# Fitting a strand and a helix to a fimbrial protein

A lone lysine supplies the only positively charged side chain in the binding site of this target, a fimbrial protein from Enterobacteriaceae. Beside it, the starting 77-residue minibinder laid a strand between two target strands, with its first helix alongside. All structures were computed, and each effect reflects a predicted interface rather than a measurement.

Target sequence: MKRLAVGYVVLILSNAALAHDGTVYVTGKINDTTCVVAPGSKNFTVDLGSVASKQFNNSDGAGFTPFAINLENCGAAARSVTVQYSGTPDSKNTQLLALTSDASSAAGVGVGIYNQNKSLIPLGDESLAFPLTPNQATATLNFYARYVTNGAPVTPGNANTSATFVLNYA

Starting binder: QKYRRRIKQARLARLAELAQQLQKDESSAAEQEVVQLVKELQNDEDDDFGFIFFEPDGGATSAKMKKLRELLKKVQQ

Co-folded model of the target and the binder:
């Protein structure tokens, strides 16, 4: 009686050990060609420089502010990625992101988003591609943003805006 | 894949529009639509999108913008 009970308990422990150790799911959404957006990049702020009308007397735009989108856990077949930005287009230059308008908003400027080589990424267009290495643990997608005149007179005020972004993989 | 990408882009453009609306005015309906759209995009198996907020240097982040970002943090978790 006692010896049979011990044998049965050993079999149960063996099954429990297999359930604890042998259950390795490939969990998550990682496809062979894609990465995961890092938590800090899902929702973040870019602090641009000030908007003053005199900045545009001699230039179409303010200084370039660097920012990045960070990726993690890229798949075994990952090759490249681009970014597309969406938002309200500026009424005079649809390549630019319109400022969030209210009674106190600046006028005559939008926000331009740029590739690392400082070429403009029009809203809705794909960025230049970033190469990915198979099973890359992390990737940093570098961009710039800045205020850009839309050709109308520049007036001071609040200069906030926002965009959504999406990754496209090849 | 081109068709799926266009639908996804339309949803992301709507999210960007709602995010701008919520920075200007409080709206329970707009908040509910943001939550719904984020959940729909997340349910498409992809974690391949996000939100970027641009503000001037030294500018104070508005209370409405802080509220929106906290809503997004909760939904994106």
């Amino acid at each position: 009686m006692k010896r049979l009970a011990v044998g049965y308990v050993v079999l149960i422990l063996s099954n429990a050990a297999l359930a604890h150790d042998g259950t390795v799911y490939v969990t998550g959404k990682i496809n062979d060609t894609t990465c995961v957006v890092a938590p800090g990049s899902k929702n973040f702020t870019v602090d641009l420089g000030s908007v003053a009308s005199k900045q545009f007397n001699n230039s179409d735009g303010a200084g370039f502010t660097p920012f990045a989108i960070n990726l993690e856990n890229c798949g075994a077949a990952a090759r490249s990625v681009t970014v597309q930005y969406s938002g309200t287009p500026d009424s005079k230059n649809t390549q630019l992101l319109a400022l969030t308008s209210d009674a106190s908003s600046a006028a005559g400027v939008g926000v331009g988003i740029y590739n690392q080589n400082k070429s403009l990424i029009p809203l809705g267009d794909e960025s230049l591609a970033f190469p990915l290495t198979p099973n890359q643990a992390t990737a940093t997608l570098n961009f710039y943003a800045r205020y850009v005149t839309n050709g109308a007179p520049v007036t001071p005020g609040n200069a906030n805006t926002s965009a959504t972004f999406v990754l496209n993989y090849a | 894949q081109k068709y799926r990408r266009r639908i996804k882009q339309a949803r992301l453009a709507r999210l960007a529009e709602l995010a701008q609306q919520l920075q200007k005015d409080e709206s329970s309906a707009a908040e509910q639509e943001v939550v719904q759209l984020v959940k729909e995009l997340q349910n498409d198996e992809d974690d391949d999108f996000g939100f970027i907020f641009f503000e001037p240097d030294g500018g104070a982040t508005s209370a409405k913008m802080k509220k929106l970002r906290e809503l997004l943090k909760k939904v994106q978790q």

Each candidate made substitutions in the best binder so far, called the reference, and was compared with it.

## 1. Position 24

Changing lysine 24 to glutamate was predicted to destabilize the complex greatly. This first-helix residue kept its packing on target Thr100 and gained a hydrogen bond to the target's Ser101 backbone. Binder Gln20 and Arg69 lost hydrogen bonds, but the contacts did not clearly explain so large an effect.

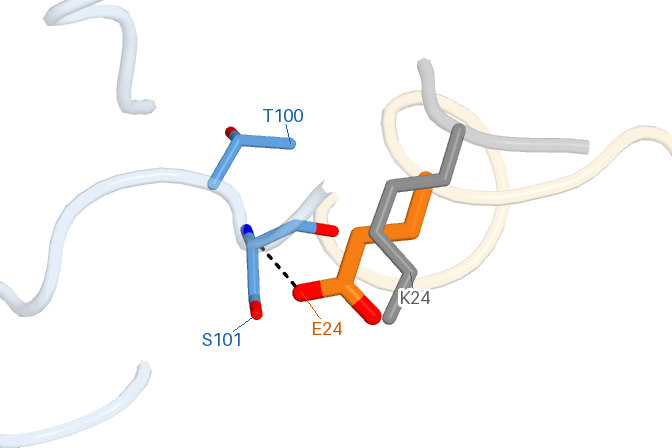
Lysine 24 to glutamate beside target Thr100 and Ser101, with the old side chain gray, the new one orange and target residues blue. Each close-up shows one of several predicted models, with close polar atoms joined by dashes; the text follows the consensus of the predictions, so the two can differ.

## 2. Position 13

Alanine 13 to lysine left predicted stability about the same. Either side chain only grazed target Ser86, suggesting that this helix position contributed little. The reference stayed.

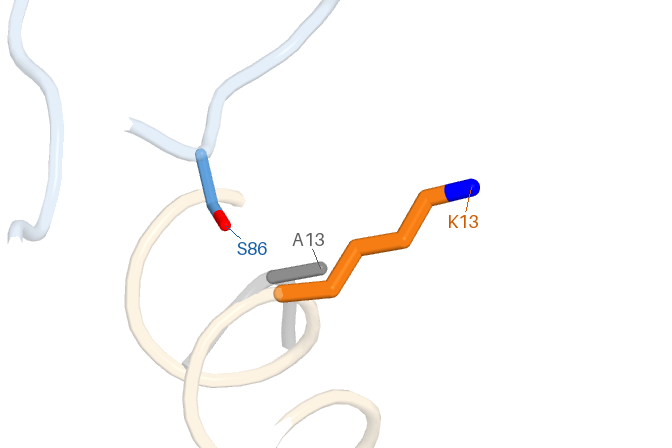
Alanine 13 to lysine near target Ser86.

## 3. Position 23

Glutamine 23 to methionine gave a predicted gain and became the reference. The helix gave up a hydrogen bond to target Ser162 for packing against target Thr100, Asn160 and Thr161. Flexible, nonpolar methionine probably suited the carbon-bearing faces of these polar residues.

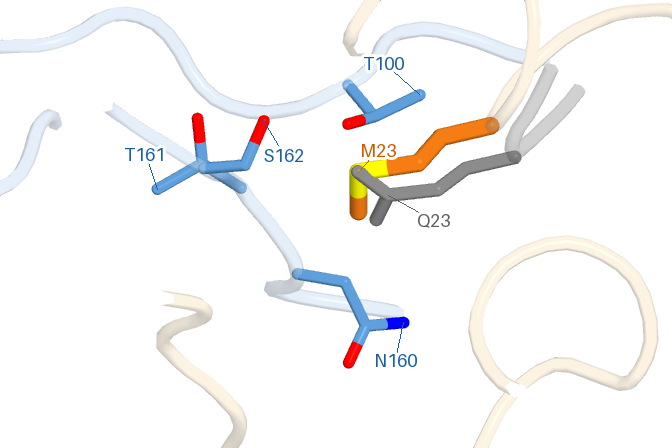
Glutamine 23 to methionine among target Thr100, Asn160, Thr161 and Ser162.

## 4. Positions 23, 54, 55 and 76

Methionine 23 to histidine, phenylalanine 54 to methionine, glutamate 55 to serine and glutamine 76 to leucine together produced a predicted loss. Binder His23 no longer reached target Thr161. In the strand, Met54 lost packing on target Leu97, Val111 and Thr161, and Ser55 kept only backbone bonds. Leu76, in the third helix, could not hydrogen-bond to target Lys42. Poorer packing was a plausible cause, although no substitution was isolated.

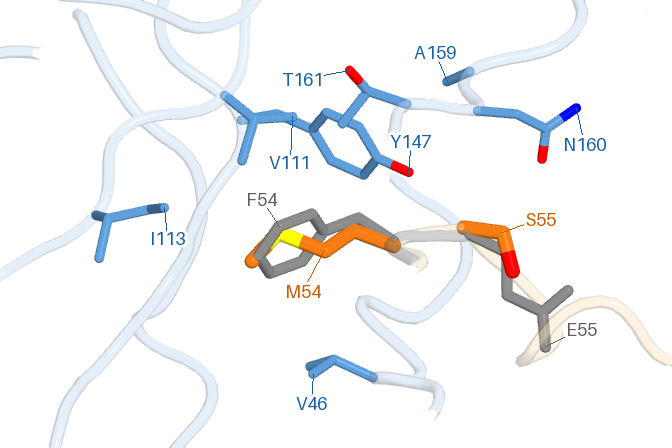
Phenylalanine 54 to methionine and glutamate 55 to serine, with target Val46, Val111, Ile113 and Thr161.

## 5. Position 15

A large predicted loss followed leucine 15 to glutamine. The leucine had only brushed target Thr164, and the candidate could not be placed reliably on the target. Contacts offered little explanation; the leucine may have supported the binder's own fold.

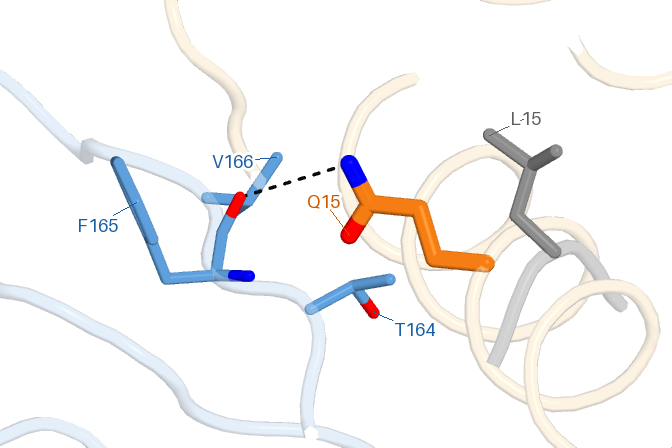
Leucine 15 to glutamine near target Thr164, Phe165 and Val166.

## 6. Positions 19, 49, 54 and 55

Alanine 19 to methionine, phenylalanine 49 to tyrosine, phenylalanine 54 to isoleucine and glutamate 55 to serine were jointly predicted to stabilize the complex. All were carried into the new reference.

Binder Met19 remained peripheral, while Tyr49 settled against target Val166. Ile54 reached less of the hydrophobic pocket than phenylalanine had, but retained target Leu48, Val111 and Thr161, and its branched shape generally suits strands. Ser55 removed a negative charge near target Asp47. That relief may have helped, but candidate 4 had also carried it, and the credit belonged to the group.

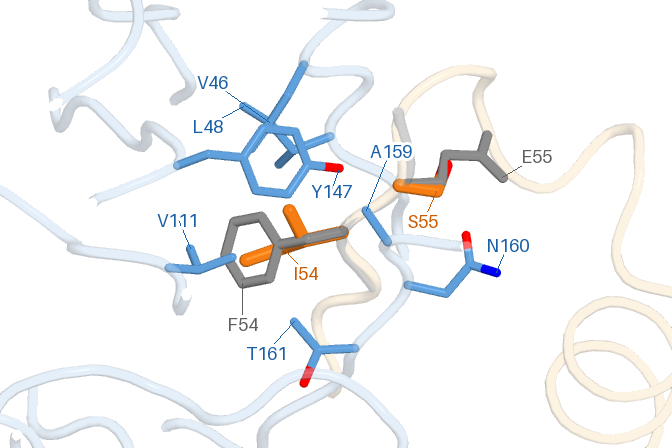
Phenylalanine 54 to isoleucine and glutamate 55 to serine, with target Val46, Leu48, Val111 and Thr161.

## 7. Position 12

Leucine 12 to tyrosine was predicted to destabilize the complex. The helix residue still packed on target Thr164, but lost its backbone hydrogen bond there and its contact with target Val166. Binder Gln9 also let go of target Gln84, suggesting that the bulkier ring shifted the helix.

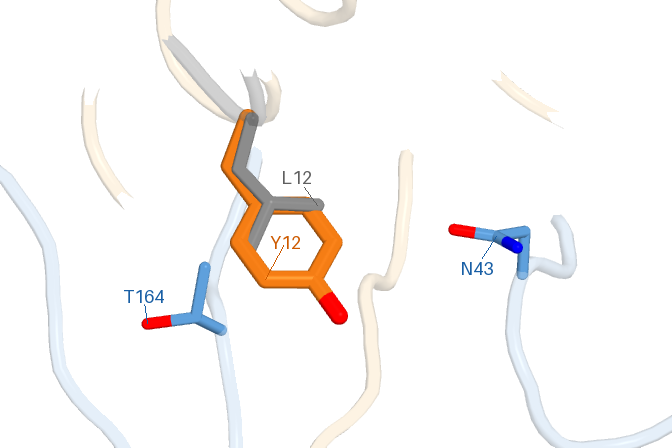
Leucine 12 to tyrosine with target Asn43 and Thr164, the old binder overlaid on the new pose.

## 8. Positions 24, 50, 51 and 76

Lysine 24 to threonine, glycine 50 to tryptophan, phenylalanine 51 to glutamate and glutamine 76 to histidine brought a large predicted loss. Binder Thr24 and His76 made little contact. Trp50 packed on target Val37, Lys42 and Phe165, while Glu51 lost the ring's packing on target Thr164. Binder Asp47 lost its backbone bond to target Val37. Added bulk or charge may have unsettled this end of the strand.

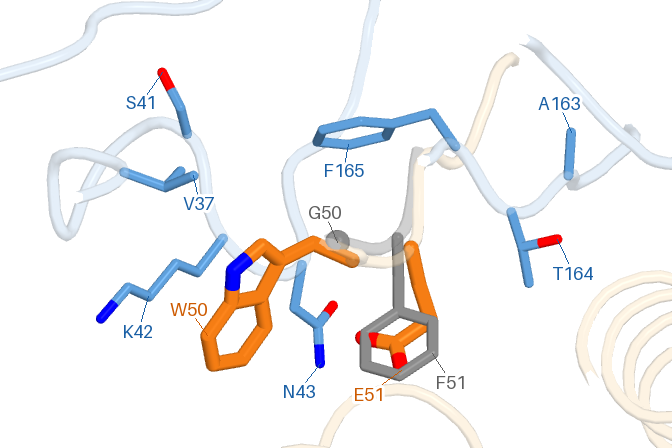
Phenylalanine 51 to glutamate and glycine 50 to tryptophan, with target Val37, Lys42, Thr164 and Phe165.

## 9. Position 55

Serine 55 to tyrosine resulted in a predicted loss. The tyrosine preserved the backbone pairing and added packing on target Thr45, Val46 and Asp47. However, binder Ile52 lost contact with target Tyr85, and binder Met65 with target Asn160. Accommodating the ring may have cost more valuable packing elsewhere.

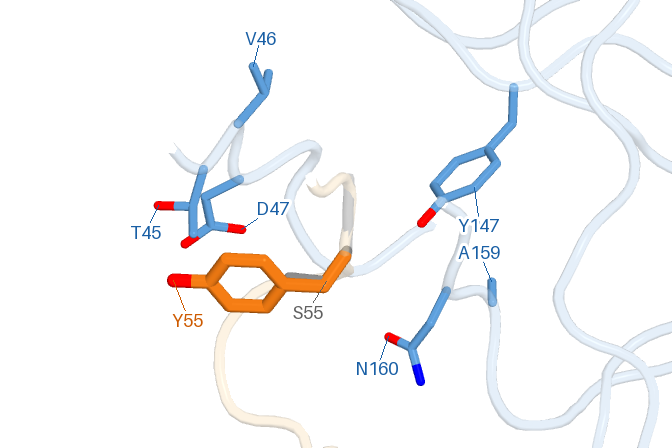
Serine 55 to tyrosine beside target Thr45, Val46 and Asp47.

## 10. Position 24

Lysine 24 to glutamate, now in the updated reference, made no appreciable predicted difference and was not kept. Glutamate again touched target Thr100 and hydrogen-bonded to the target's Ser101 backbone, while binder Gln20 changed partners. The contrast with candidate 1 suggested that the effect depended on the surrounding sequence.

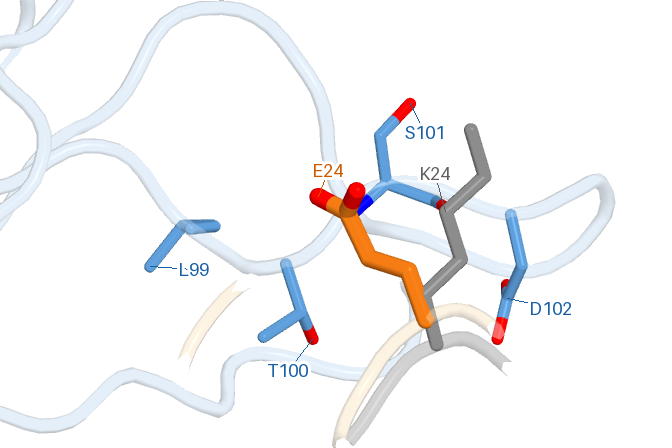
Lysine 24 to glutamate beside target Leu99, Thr100, Ser101 and Asp102.

## 11. Positions 5, 20, 50 and 69

Arginine 5 to phenylalanine, glutamine 20 to arginine, glycine 50 to tryptophan and arginine 69 to tyrosine were predicted to destabilize the complex severely. No dependable binding arrangement emerged. The original residues had hydrogen-bonded to target Asn168, Thr100, Phe165 and Asn43, respectively. Trp50 had also appeared in candidate 8, which cast suspicion on it without isolating it.

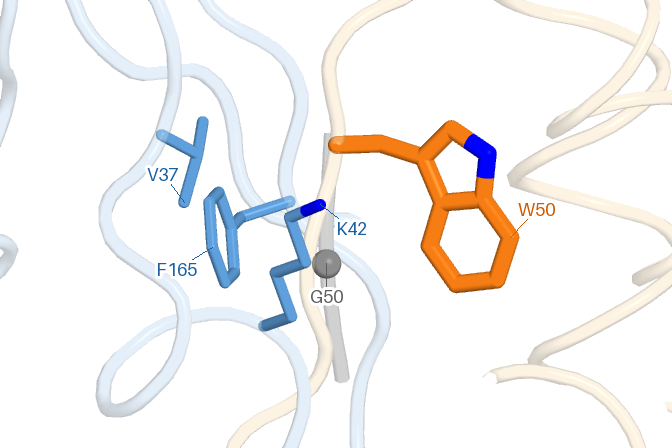
Glycine 50 to tryptophan with target Val37, Lys42 and Phe165, the variant overlaid on the earlier design's pose.

## 12. Positions 20, 24, 62 and 76

With glutamine 20 to histidine, lysine 24 to alanine, serine 62 to threonine and glutamine 76 to leucine, predicted stability was essentially unchanged. Binder His20 traded hydrogen bonds for packing on target Thr88 and Ala98, and Leu76 made a similar trade at target Lys42. Binder Ala24 and Thr62 made only glancing contact. The lost bonds appeared replaceable, and the reference stood.

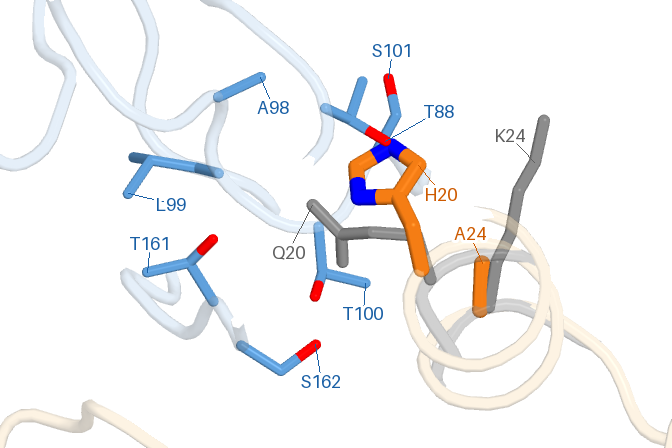
Glutamine 20 to histidine and lysine 24 to alanine, with target Thr88, Ala98, Thr100 and Ser101.

## 13. Positions 5, 20, 49 and 51

Arginine 5 to lysine, glutamine 20 to histidine, tyrosine 49 to methionine and phenylalanine 51 to aspartate amounted to a large predicted loss. Binder Lys5 kept the hydrogen bond to target Asn168, and His20 packed as in candidate 12. Suspicion therefore fell on the strand, where Met49 and Asp51 lost packing on target Val166 and Thr164, respectively, although Asp51 retained its backbone bonds.

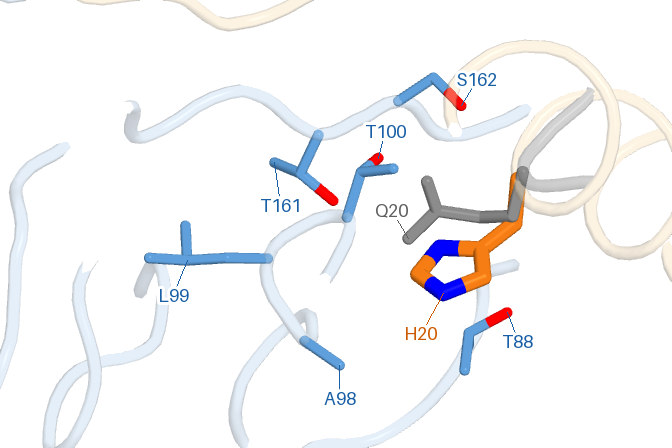
Glutamine 20 to histidine near target Thr88, Ala98 and Thr100.

## 14. Positions 20, 55, 56 and 76

Glutamine 20 to leucine, serine 55 to isoleucine, proline 56 to histidine and glutamine 76 to glutamate were predicted to destabilize the complex. Binder Leu20 exchanged hydrogen bonds for packing, His56 hydrogen-bonded to target Asp47, and Glu76 formed a salt bridge with target Lys42. However, binder Ile55 lost its backbone bond to target Leu48, and binder Ile52 lost packing on target Val46 and Phe67. A less well seated strand may have outweighed the additions.

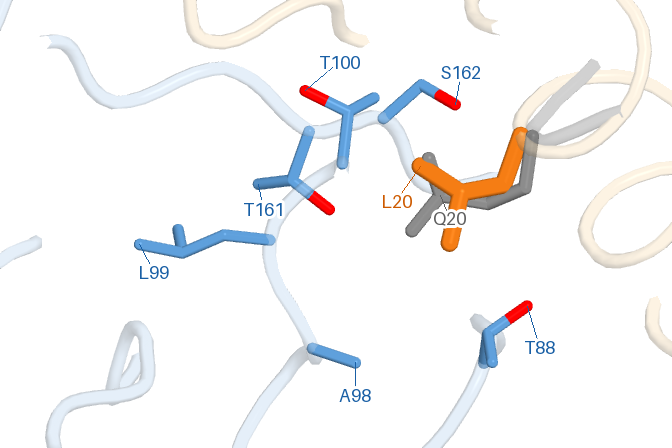
Glutamine 20 to leucine near target Thr88, Thr100 and Thr161.

## 15. Position 69

Arginine 69 to alanine was predicted to be about neutral and was not adopted. This third-helix position lost its side-chain contacts with target Asn43 and Thr45 but kept a backbone hydrogen bond to Asn43. The arginine's contacts evidently contributed little.

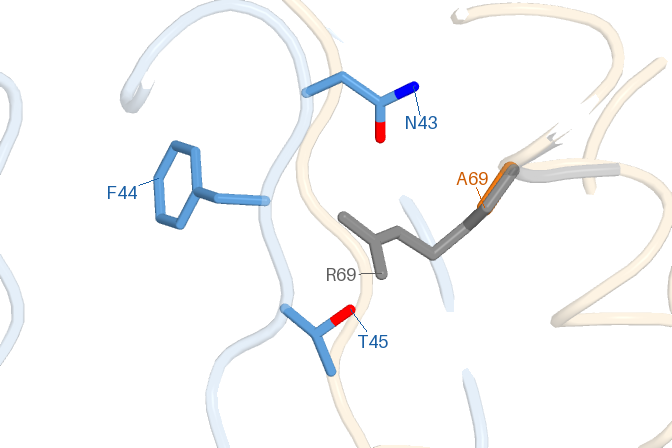
Arginine 69 to alanine beside target Asn43, Phe44 and Thr45.

## What the predictions favored

Candidate 6 was the best overall, with a confidently modelled interface and a predicted gain over the start. It carried Met19, Met23, Tyr49, Ile54 and Ser55.

Final binder: QKYRRRIKQARLARLAELMQQLMKDESSAAEQEVVQLVKELQNDEDDDYGFIFISPDGGATSAKMKKLRELLKKVQQ

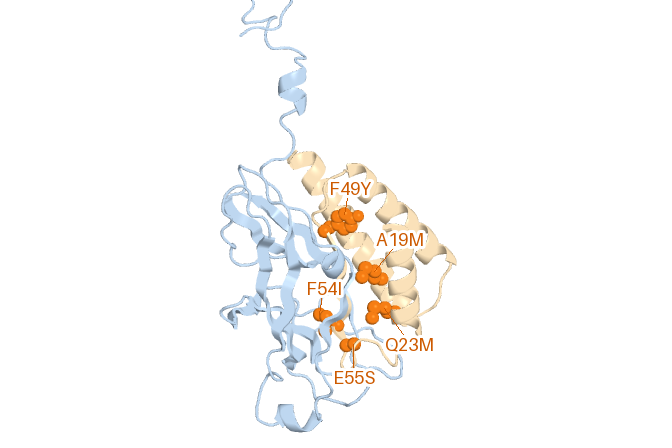
The final complex, with the target pale blue, the binder pale orange and side chains that differ from the start as orange spheres.

The predictions favored a binder strand, residues 49 to 55, whose backbone paired with the target on both sides. Hydrophobic Ile52 and Ile54 filled the groove, with aromatics at 49 and 51, glycine at 50 and a small, neutral serine at 55. Just before the strand, binder Asp47 paired with the site's lone lysine, Lys42, though this was never varied. The first helix fared best with leucines at 12 and 15 and methionine at 23, while binder positions 13, 20, 69 and 76 tolerated some change.

The predictions argued against tyrosine at binder position 12 or 55 and glutamine at 15. Tryptophan at 50 and acidic residues at 51 also looked best avoided, though they appeared only in combinations. New contacts generally brought no predicted gain when the strand lost packing in the groove.